# Substitutions in a minibinder against a NifB/NifX family protein

A tryptophan on a helix is the most distinctive residue of this site, with a proline-serine loop just before it in the chain and an arginine one turn after. The target is a NifB/NifX family molybdenum-iron cluster-binding protein, and the design is a 76-residue helical minibinder.

Target sequence: MALRVMKIALPETGGIVSGPGEAEMVRIYETEPSISIIEQYENPALTAPSARGIWMLRSALDRGASTIIVSGIGSHAFEFLEGKGDLYIAAGMGIEEAVENFKSGKLPKLDHPNHQSDHSHNNEQ

Starting binder: QVLTEEEREEIFAALFLPPEKIDEERFERLISLFARIGFSAEEVRKGLEESSRDEEALLRYKDEVLRRIEEARRRQ

Predicted starting complex, target first:
């Protein structure tokens, strides 16, 4: 069986998993042969005029990361990602813990939006 | 206010959608929103189609939407 390199993207602020539209930074990890950071860059969502989460998601997809771990996601960003990648939730979790939990199958996969773009105060945008 | 924050997000998010995800009801609503900032229905149709297929078109149309939002704001 050929070894598969899997890239994971996480929006984060201060090392804590954050919302794709609000995070200061984005981290890209590979999980094979072991967990290691590939890249960390400033979140393009912070300079976007609107639909900020979508800009973060595009930046991750452009870097080959189709598994995205977030604290929450709005309906428009979820709709954009449909068919392009997979979403997992790690609200309030440190980045290292989130990646470890993902690899051990402990993170819930998101099959529907858990944050509305303009009405929720419980999740990051 | 020409557009609410929710309406702005709706307009900008639409630029990323493939045309097949935009049904007739959604398209009519988008025409209504875009009209508030000076787009004709033909401009909307062409812009959404082009932006869904071409990143350079997406960036240009994003900038044009911003410009028209600002123009509409100044004329309120």
């Amino acid at each position: 069986m050929a070894l598969r390199v899997m890239k994971i993207a996480l929006p984060e602020t201060g090392g804590i998993v954050s919302g794709p539209g609000e995070a200061e930074m984005v981290r890209i990890y590979e999980t094979e042969p072991s967990i290691s950071i590939i890249e960390q860059y400033e979140n393009p969502a912070l300079t976007a005029p609107s639909a900020r989460g979508i800009w973060m998601l595009r930046s991750a997809l452009d870097r080959g990361a189709s598994t995205i771990i977030v604290s929450g996601i709005g309906s428009h960003a979820f709709e954009f990602l449909e068919g392009k990648g997979d979403l997992y939730i790690a609200a309030g979790m440190g980045i290292e813990e989130a990646v470890e939990n993902f690899k051990s199958g402990k993170l819930p996969k998101l099959d529907h939006p858990n944050h509305q773009s303009d009405h929720s105060h419980n999740n990051e945008q | 206010q020409v557009l609410t924050e929710e309406e702005r997000e709706e307009i900008f998010a639409a630029l990323f959608l493939p045309p097949e995800k935009i049904d007739e009801e959604r398209f009519e609503r988008l025409i209504s929103l875009f009209a508030r900032i000076g787009f004709s229905a033909e401009e909307v149709r062409k812009g959404l189609e082009e932006s869904s297929r071409d990143e350079e078109a997406l960036l240009r149309y994003k900038d044009e939407v911003l410009r028209r939002i600002e123009e509409a704001r100044r004329r309120q």

All structures and outcomes here are computed rather than measured, with each effect judged by comparing predicted interfaces.

At the start, the binder's first helix lies along target P49, S50 and H76, and sets F16 among target I54, W55, R58 and F80. The following loop and second helix reach target E79 and E82, while the fourth helix covers target P49, W55 and R58. Each step modifies the best design so far and is compared with it.

## Step 1: L to D at position 66

With aspartate installed, the design is predicted to be a far inferior binder. Binder L66 rests against target P49, and the variant has no reliable placement on the target. A proline ring suits a hydrocarbon partner, so a short, charged side chain probably loses that contact and is costly to strip of water. L66 stays.

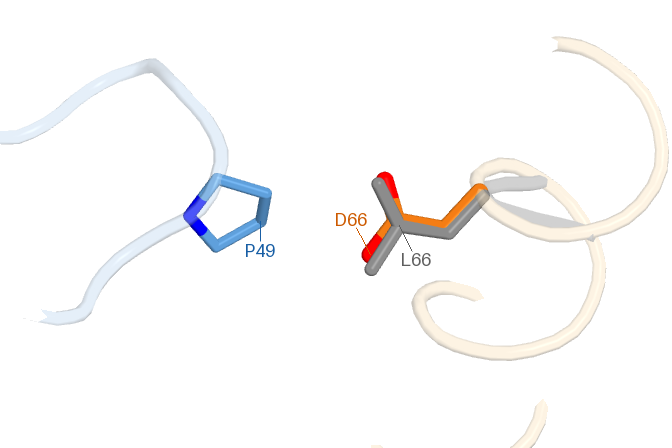
L to D at position 66 near target P49, overlaid on the earlier pose, with the old side chain gray, the new one orange and target residues blue. The close-ups each come from a single predicted structure, whose polar contacts are dashed; the text goes by what most predictions agree on, which may be fewer bonds.

## Step 2: L to A at position 17

The predicted effect on affinity is strongly detrimental. Binder L17, in the loop after the first helix, leans on target E79, and with alanine the binding arrangement becomes uncertain. Even glutamate has a nonpolar stem, which leucine can cover and a methyl group probably cannot reach. L17 stays.

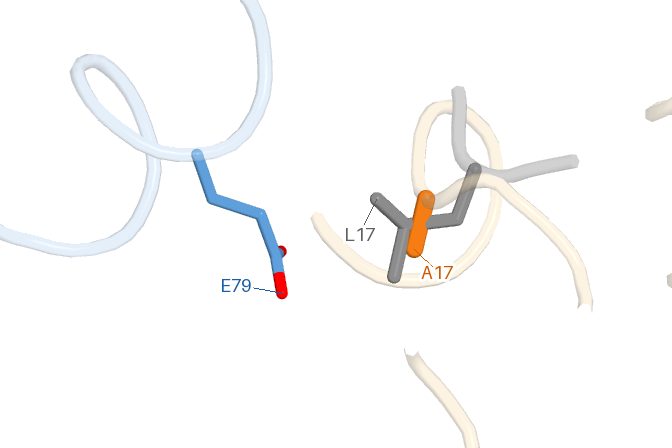
L to A at position 17, beside target E79.

## Step 3: E to Y at position 6, R to L at position 8, L to N at position 17

The short version for this trio: likely much worse binding. Binder E6 has no consistent partner, R8 hydrogen bonds to the backbone of target P49, and L17 touches target E79. The variant yields no dependable complex. Leucine cannot supply the arginine's hydrogen bond, and asparagine makes position 17 polar, but the blame cannot be divided. None of the three is kept.

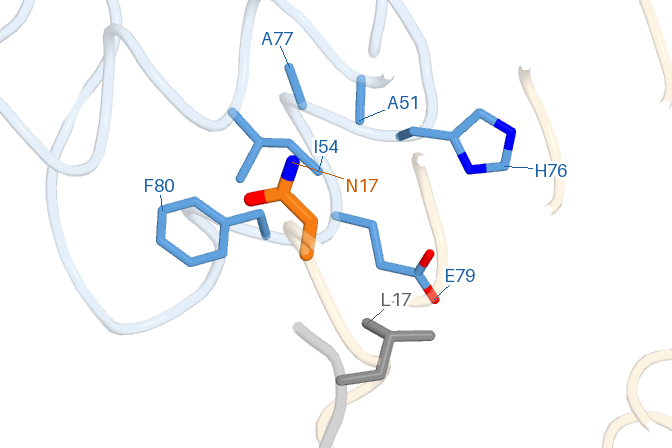
L to N at position 17, overlaid on the earlier pose, with target I54, H76, E79 and F80.

## Step 4: E to Q at position 9

With glutamine in place, the design is expected to be an inferior binder. The hydrogen bond from this residue's backbone to target S50 survives, but its contact with target H76 disappears. The two side chains are nearly the same size, which suggests that the carboxylate helps hold this one near the histidine. E9 stays.

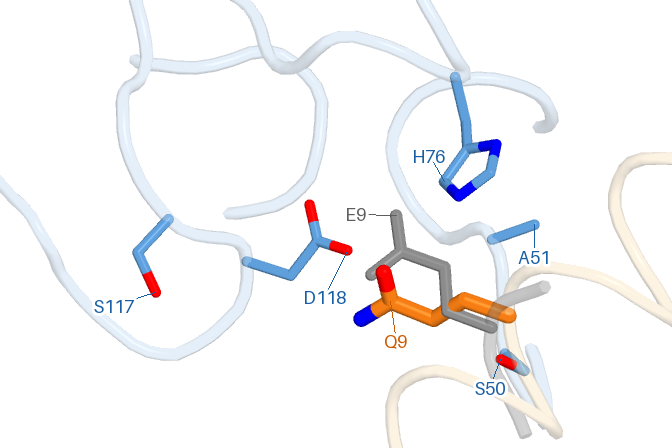
E to Q at position 9, with target S50, A51 and H76.

## Step 5: E to D at position 6, F to Y at position 16

The computed effect on affinity is severely detrimental. Binder F16 sits among target I54, W55, R58 and F80, whereas E6 makes no lasting contact, and the variant cannot be placed with confidence. A hydroxyl forced into a largely nonpolar pocket is a plausible cause, although this pair does not isolate it. Both substitutions are dropped.

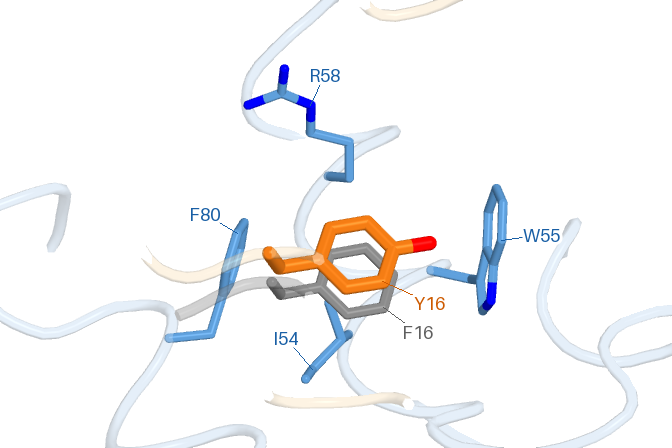
F to Y at position 16, among target I54, W55, R58 and F80.

## Step 6: R to Q at position 26

The short version for glutamine here: much worse predicted binding. Binder R26, on the second helix, forms a salt bridge with target E79, and without it no well-defined complex emerges. Glutamine is shorter and neutral, so the loss suggests that this acidic edge of the site needs a positive charge with some reach. R26 stays.

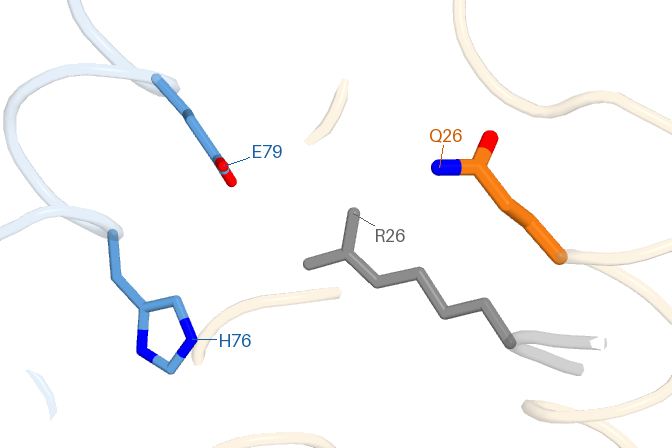
R to Q at position 26, near target H76 and E79.

## Step 7: A to S at position 13

With serine installed, the design is predicted to be a superior binder. Both side chains sit against target H76, and elsewhere binder R8 loses its hydrogen bond to the backbone of target P49. Those contacts do not explain the gain, though a small hydroxyl is a reasonable neighbor for histidine. S13 is carried forward.

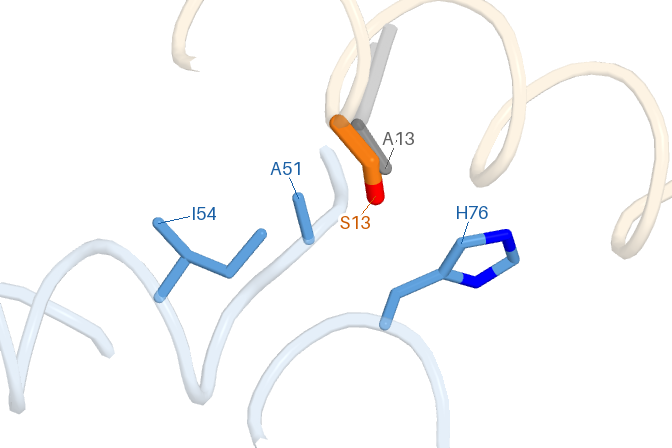
A to S at position 13, with target A51, I54 and H76.

## Step 8: E to D at position 6, K to Y at position 62

The modelled effect on affinity is beneficial. Binder position 6 has no regular partner before or after. Binder K62 lies against target P49 and W55. Tyrosine keeps those contacts, extends to target S50, and hydrogen bonds to both the S50 backbone and W55. A ring with a polar tip seems well matched to this mixed surface.

The first helix also adjusts. The side chains of binder R8 and E9 now hydrogen bond to target S50. E9 settles against that serine while giving up its backbone bond to it and its contact with target H76, and binder F12 leaves target P49. Tyrosine is the likelier contributor, but the substitutions arrive together, and both are kept.

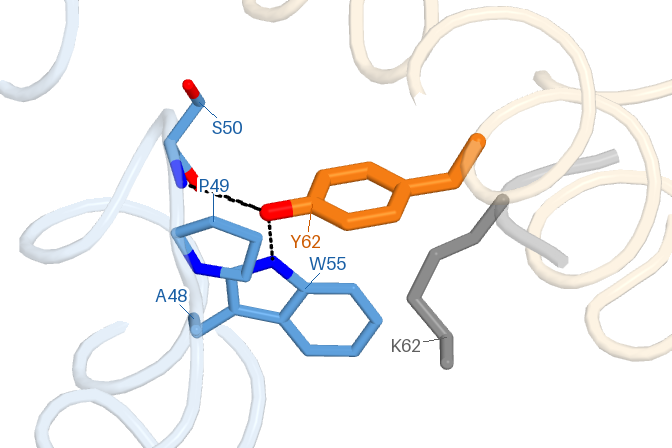
K to Y at position 62, with target A48, P49, S50 and W55.

## Step 9: L to F at position 17, S to N at position 51

In short, expect much worse binding. Binder L17 contacts target E79, while binder S51, on the third helix, has no stable contact. The variant's position on the target is unresolved. Phenylalanine may be too bulky where alanine seems too small, although an effect of the asparagine cannot be excluded. Neither is kept.

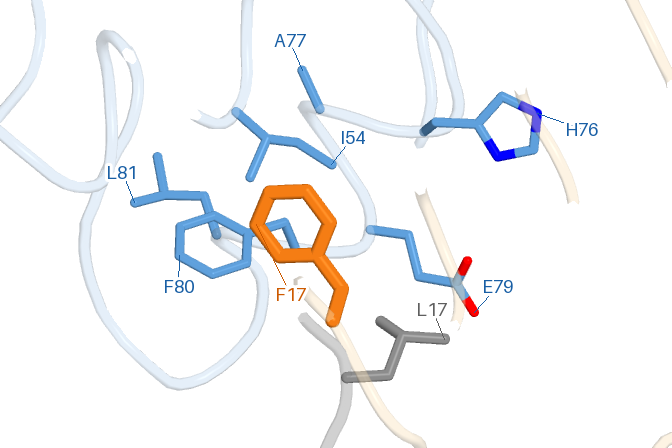
L to F at position 17, overlaid on the earlier pose, near target I54, H76, E79 and F80.

## Step 10: Y to R at position 62

With arginine installed, the design is modelled as a far inferior binder. Arginine still touches target P49 and W55, but the tyrosine's hydrogen bonds and its contact with target S50 vanish. Binder R8 and E9 lose their side-chain bonds to that serine, and E9 and F12 return to their earlier contacts. This single substitution supports the idea that Y62 organizes the interface around the target loop. Y62 stays.

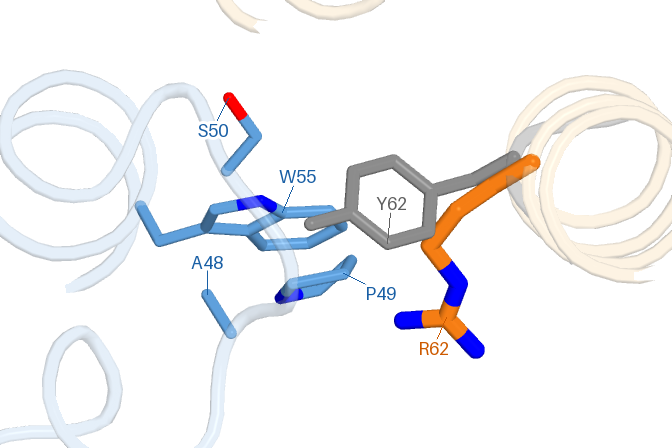
Y to R at position 62, with target A48, P49, S50 and W55.

## Step 11: L to F at position 59

Effect on affinity: essentially none expected. On the binder's fourth helix, both leucine and phenylalanine lie against target W55. The larger ring finds no new partner, which suggests that extra hydrophobic bulk adds little here. The best design so far keeps L59.

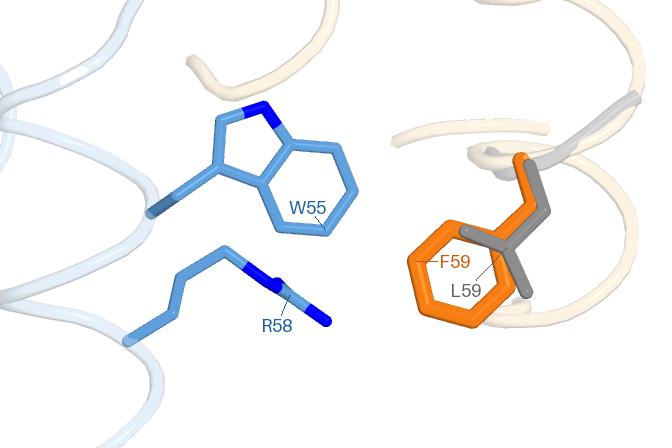
L to F at position 59, beside target W55 and R58.

## Step 12: F to P at position 12, F to L at position 16, P to A at position 18

The short version for these three: much weaker predicted binding. Binder F12 touches target S50, F16 nestles among target A51, I54, W55, R58 and F80, and P18 only grazes target K84. No trustworthy complex remains afterward. Proline may disrupt the first helix and leucine may underfill the pocket, but their effects cannot be separated from the alanine's. All are discarded.

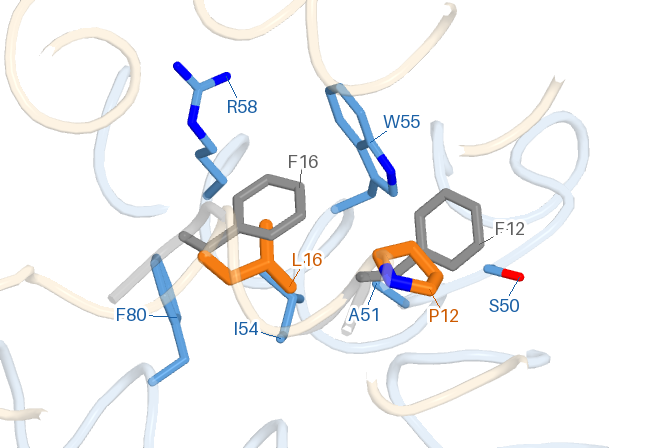
F to L at position 16 and F to P at position 12, overlaid on the earlier pose, with target S50, I54, W55, R58 and F80.

## Step 13: D to T at position 6, E to I at position 9, L to I at position 59

With these installed, the design is expected to be a much poorer binder. Binder E9 hydrogen bonds to target S50 and the backbone of target A51, L59 meets target W55, and D6 has no fixed partner. The variant finds no convincing placement. Isoleucine cannot make the glutamate's side-chain bonds, and all three newcomers are beta-branched, which tends to destabilize helices. Either could contribute, and none is kept.

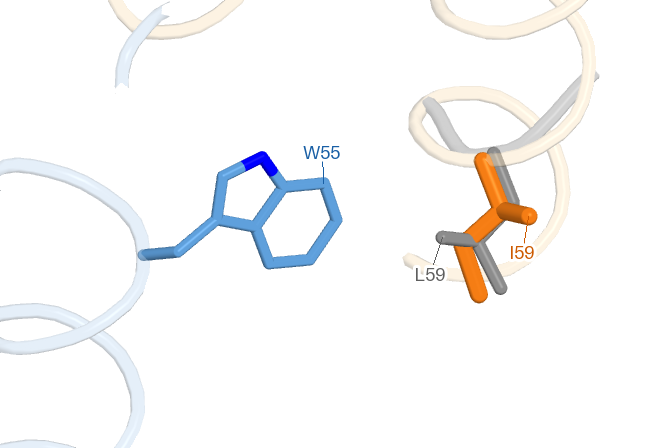
L to I at position 59, overlaid on the earlier pose, beside target W55.

## Step 14: F to I at position 16

The predicted effect on affinity is heavily detrimental. Binder F16 contacts target A51, I54, W55, R58 and F80, and this substitution alone leaves the binding mode uncertain. Hydrophobicity is apparently not enough. The pocket seems to prefer a flat, unsubstituted ring, which also fits the variants containing tyrosine or leucine. F16 stays.

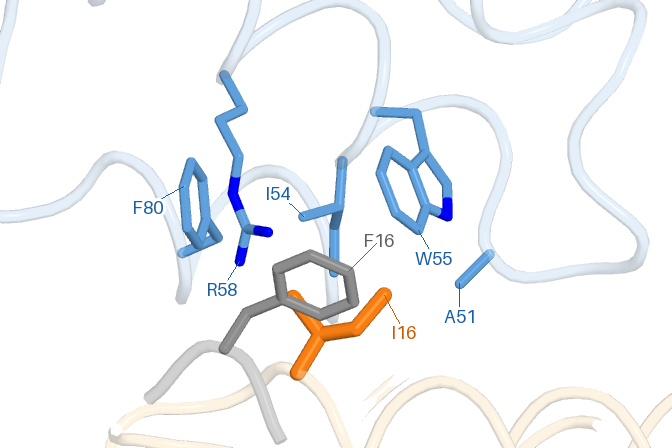
F to I at position 16, among target A51, I54, W55, R58 and F80.

## Step 15: L to E at position 59

The short version for glutamate: better predicted binding. Like leucine, it lies against target W55, so the contacts alone do not account for the gain. Its methylenes may preserve the contact that leucine and phenylalanine provide, while its charge may suit the solvent and nearby target R58. E59 is carried forward.

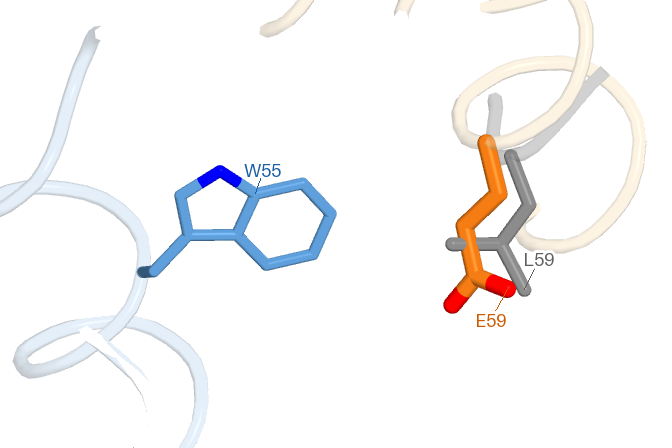
L to E at position 59, beside target W55.

## Step 16: E to N at position 55, Y to F at position 61, D to A at position 63

With all three installed, the design is predicted to be a superior binder. Binder E55 forms a salt bridge with target R58 but also sits near the negative charge of target D62. Asparagine stays against the arginine and hydrogen bonds to it without that repulsion. Binder positions 61 and 63 have no persistent target contact either way, and binder E9 loses its hydrogen bond to target S50. Charge relief is a plausible explanation, though it is not tested alone. All three are kept.

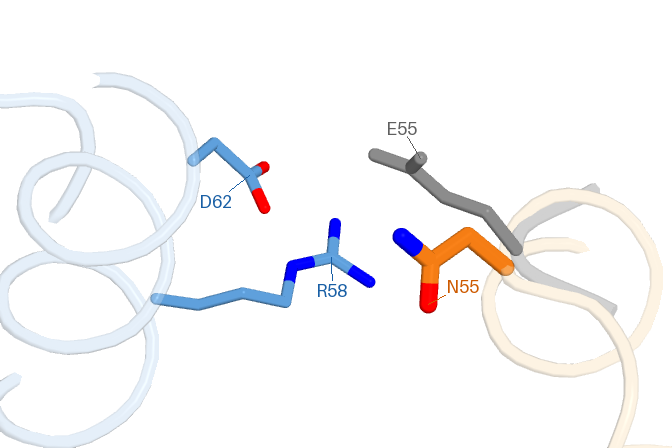
E to N at position 55, with target R58 and D62.

## The resulting design

The best design overall comes from step 16: QVLTEDEREEIFSALFLPPEKIDEERFERLISLFARIGFSAEEVRKGLEESSRDNEALERFYAEVLRRIEEARRRQ

It carries D6, S13, N55, E59, F61, Y62 and A63, and is predicted to bind far better than the start, with a confidently modelled interface. In this complex, binder S13 hydrogen bonds to target H76, and binder E59 forms a salt bridge with target R58. Binder Y62 keeps its bond to the target S50 backbone and touches W55 without a hydrogen bond.

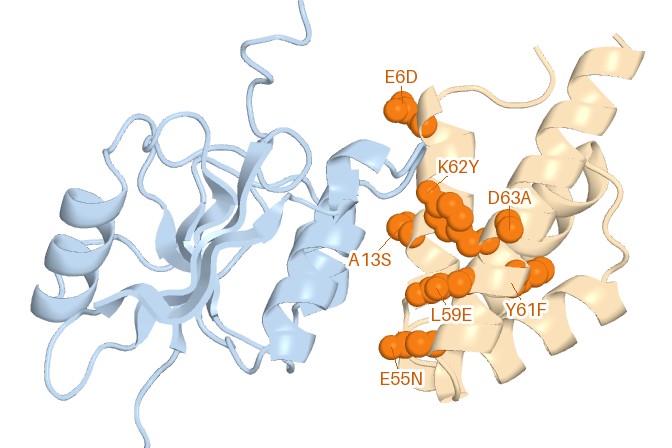
The final complex, with the target pale blue, the binder pale orange and side chains that differ from the start as orange spheres.

## What this target wants

The predictions favor a closely fitted nonpolar core on the binder: phenylalanine at 16 in the pocket beside target W55, leucine at 17 against target E79, and leucine at 66 over target P49. They also favor tyrosine at 62, spanning target W55 and the P49-S50 loop.

Around that core, they favor matched polar groups: glutamate at 9 by the same loop, serine at 13 by target H76, arginine at 26 for target E79, and glutamate at 59 by target W55 and R58. Neutral asparagine at 55 appears to suit the spot near target R58 and D62, though that evidence comes from a combined step.

The changes to avoid, by these predictions, are reshaping binder F16 or L17, putting an acid at 66, neutralizing E9 or R26, and trading Y62 for a flexible positive side chain.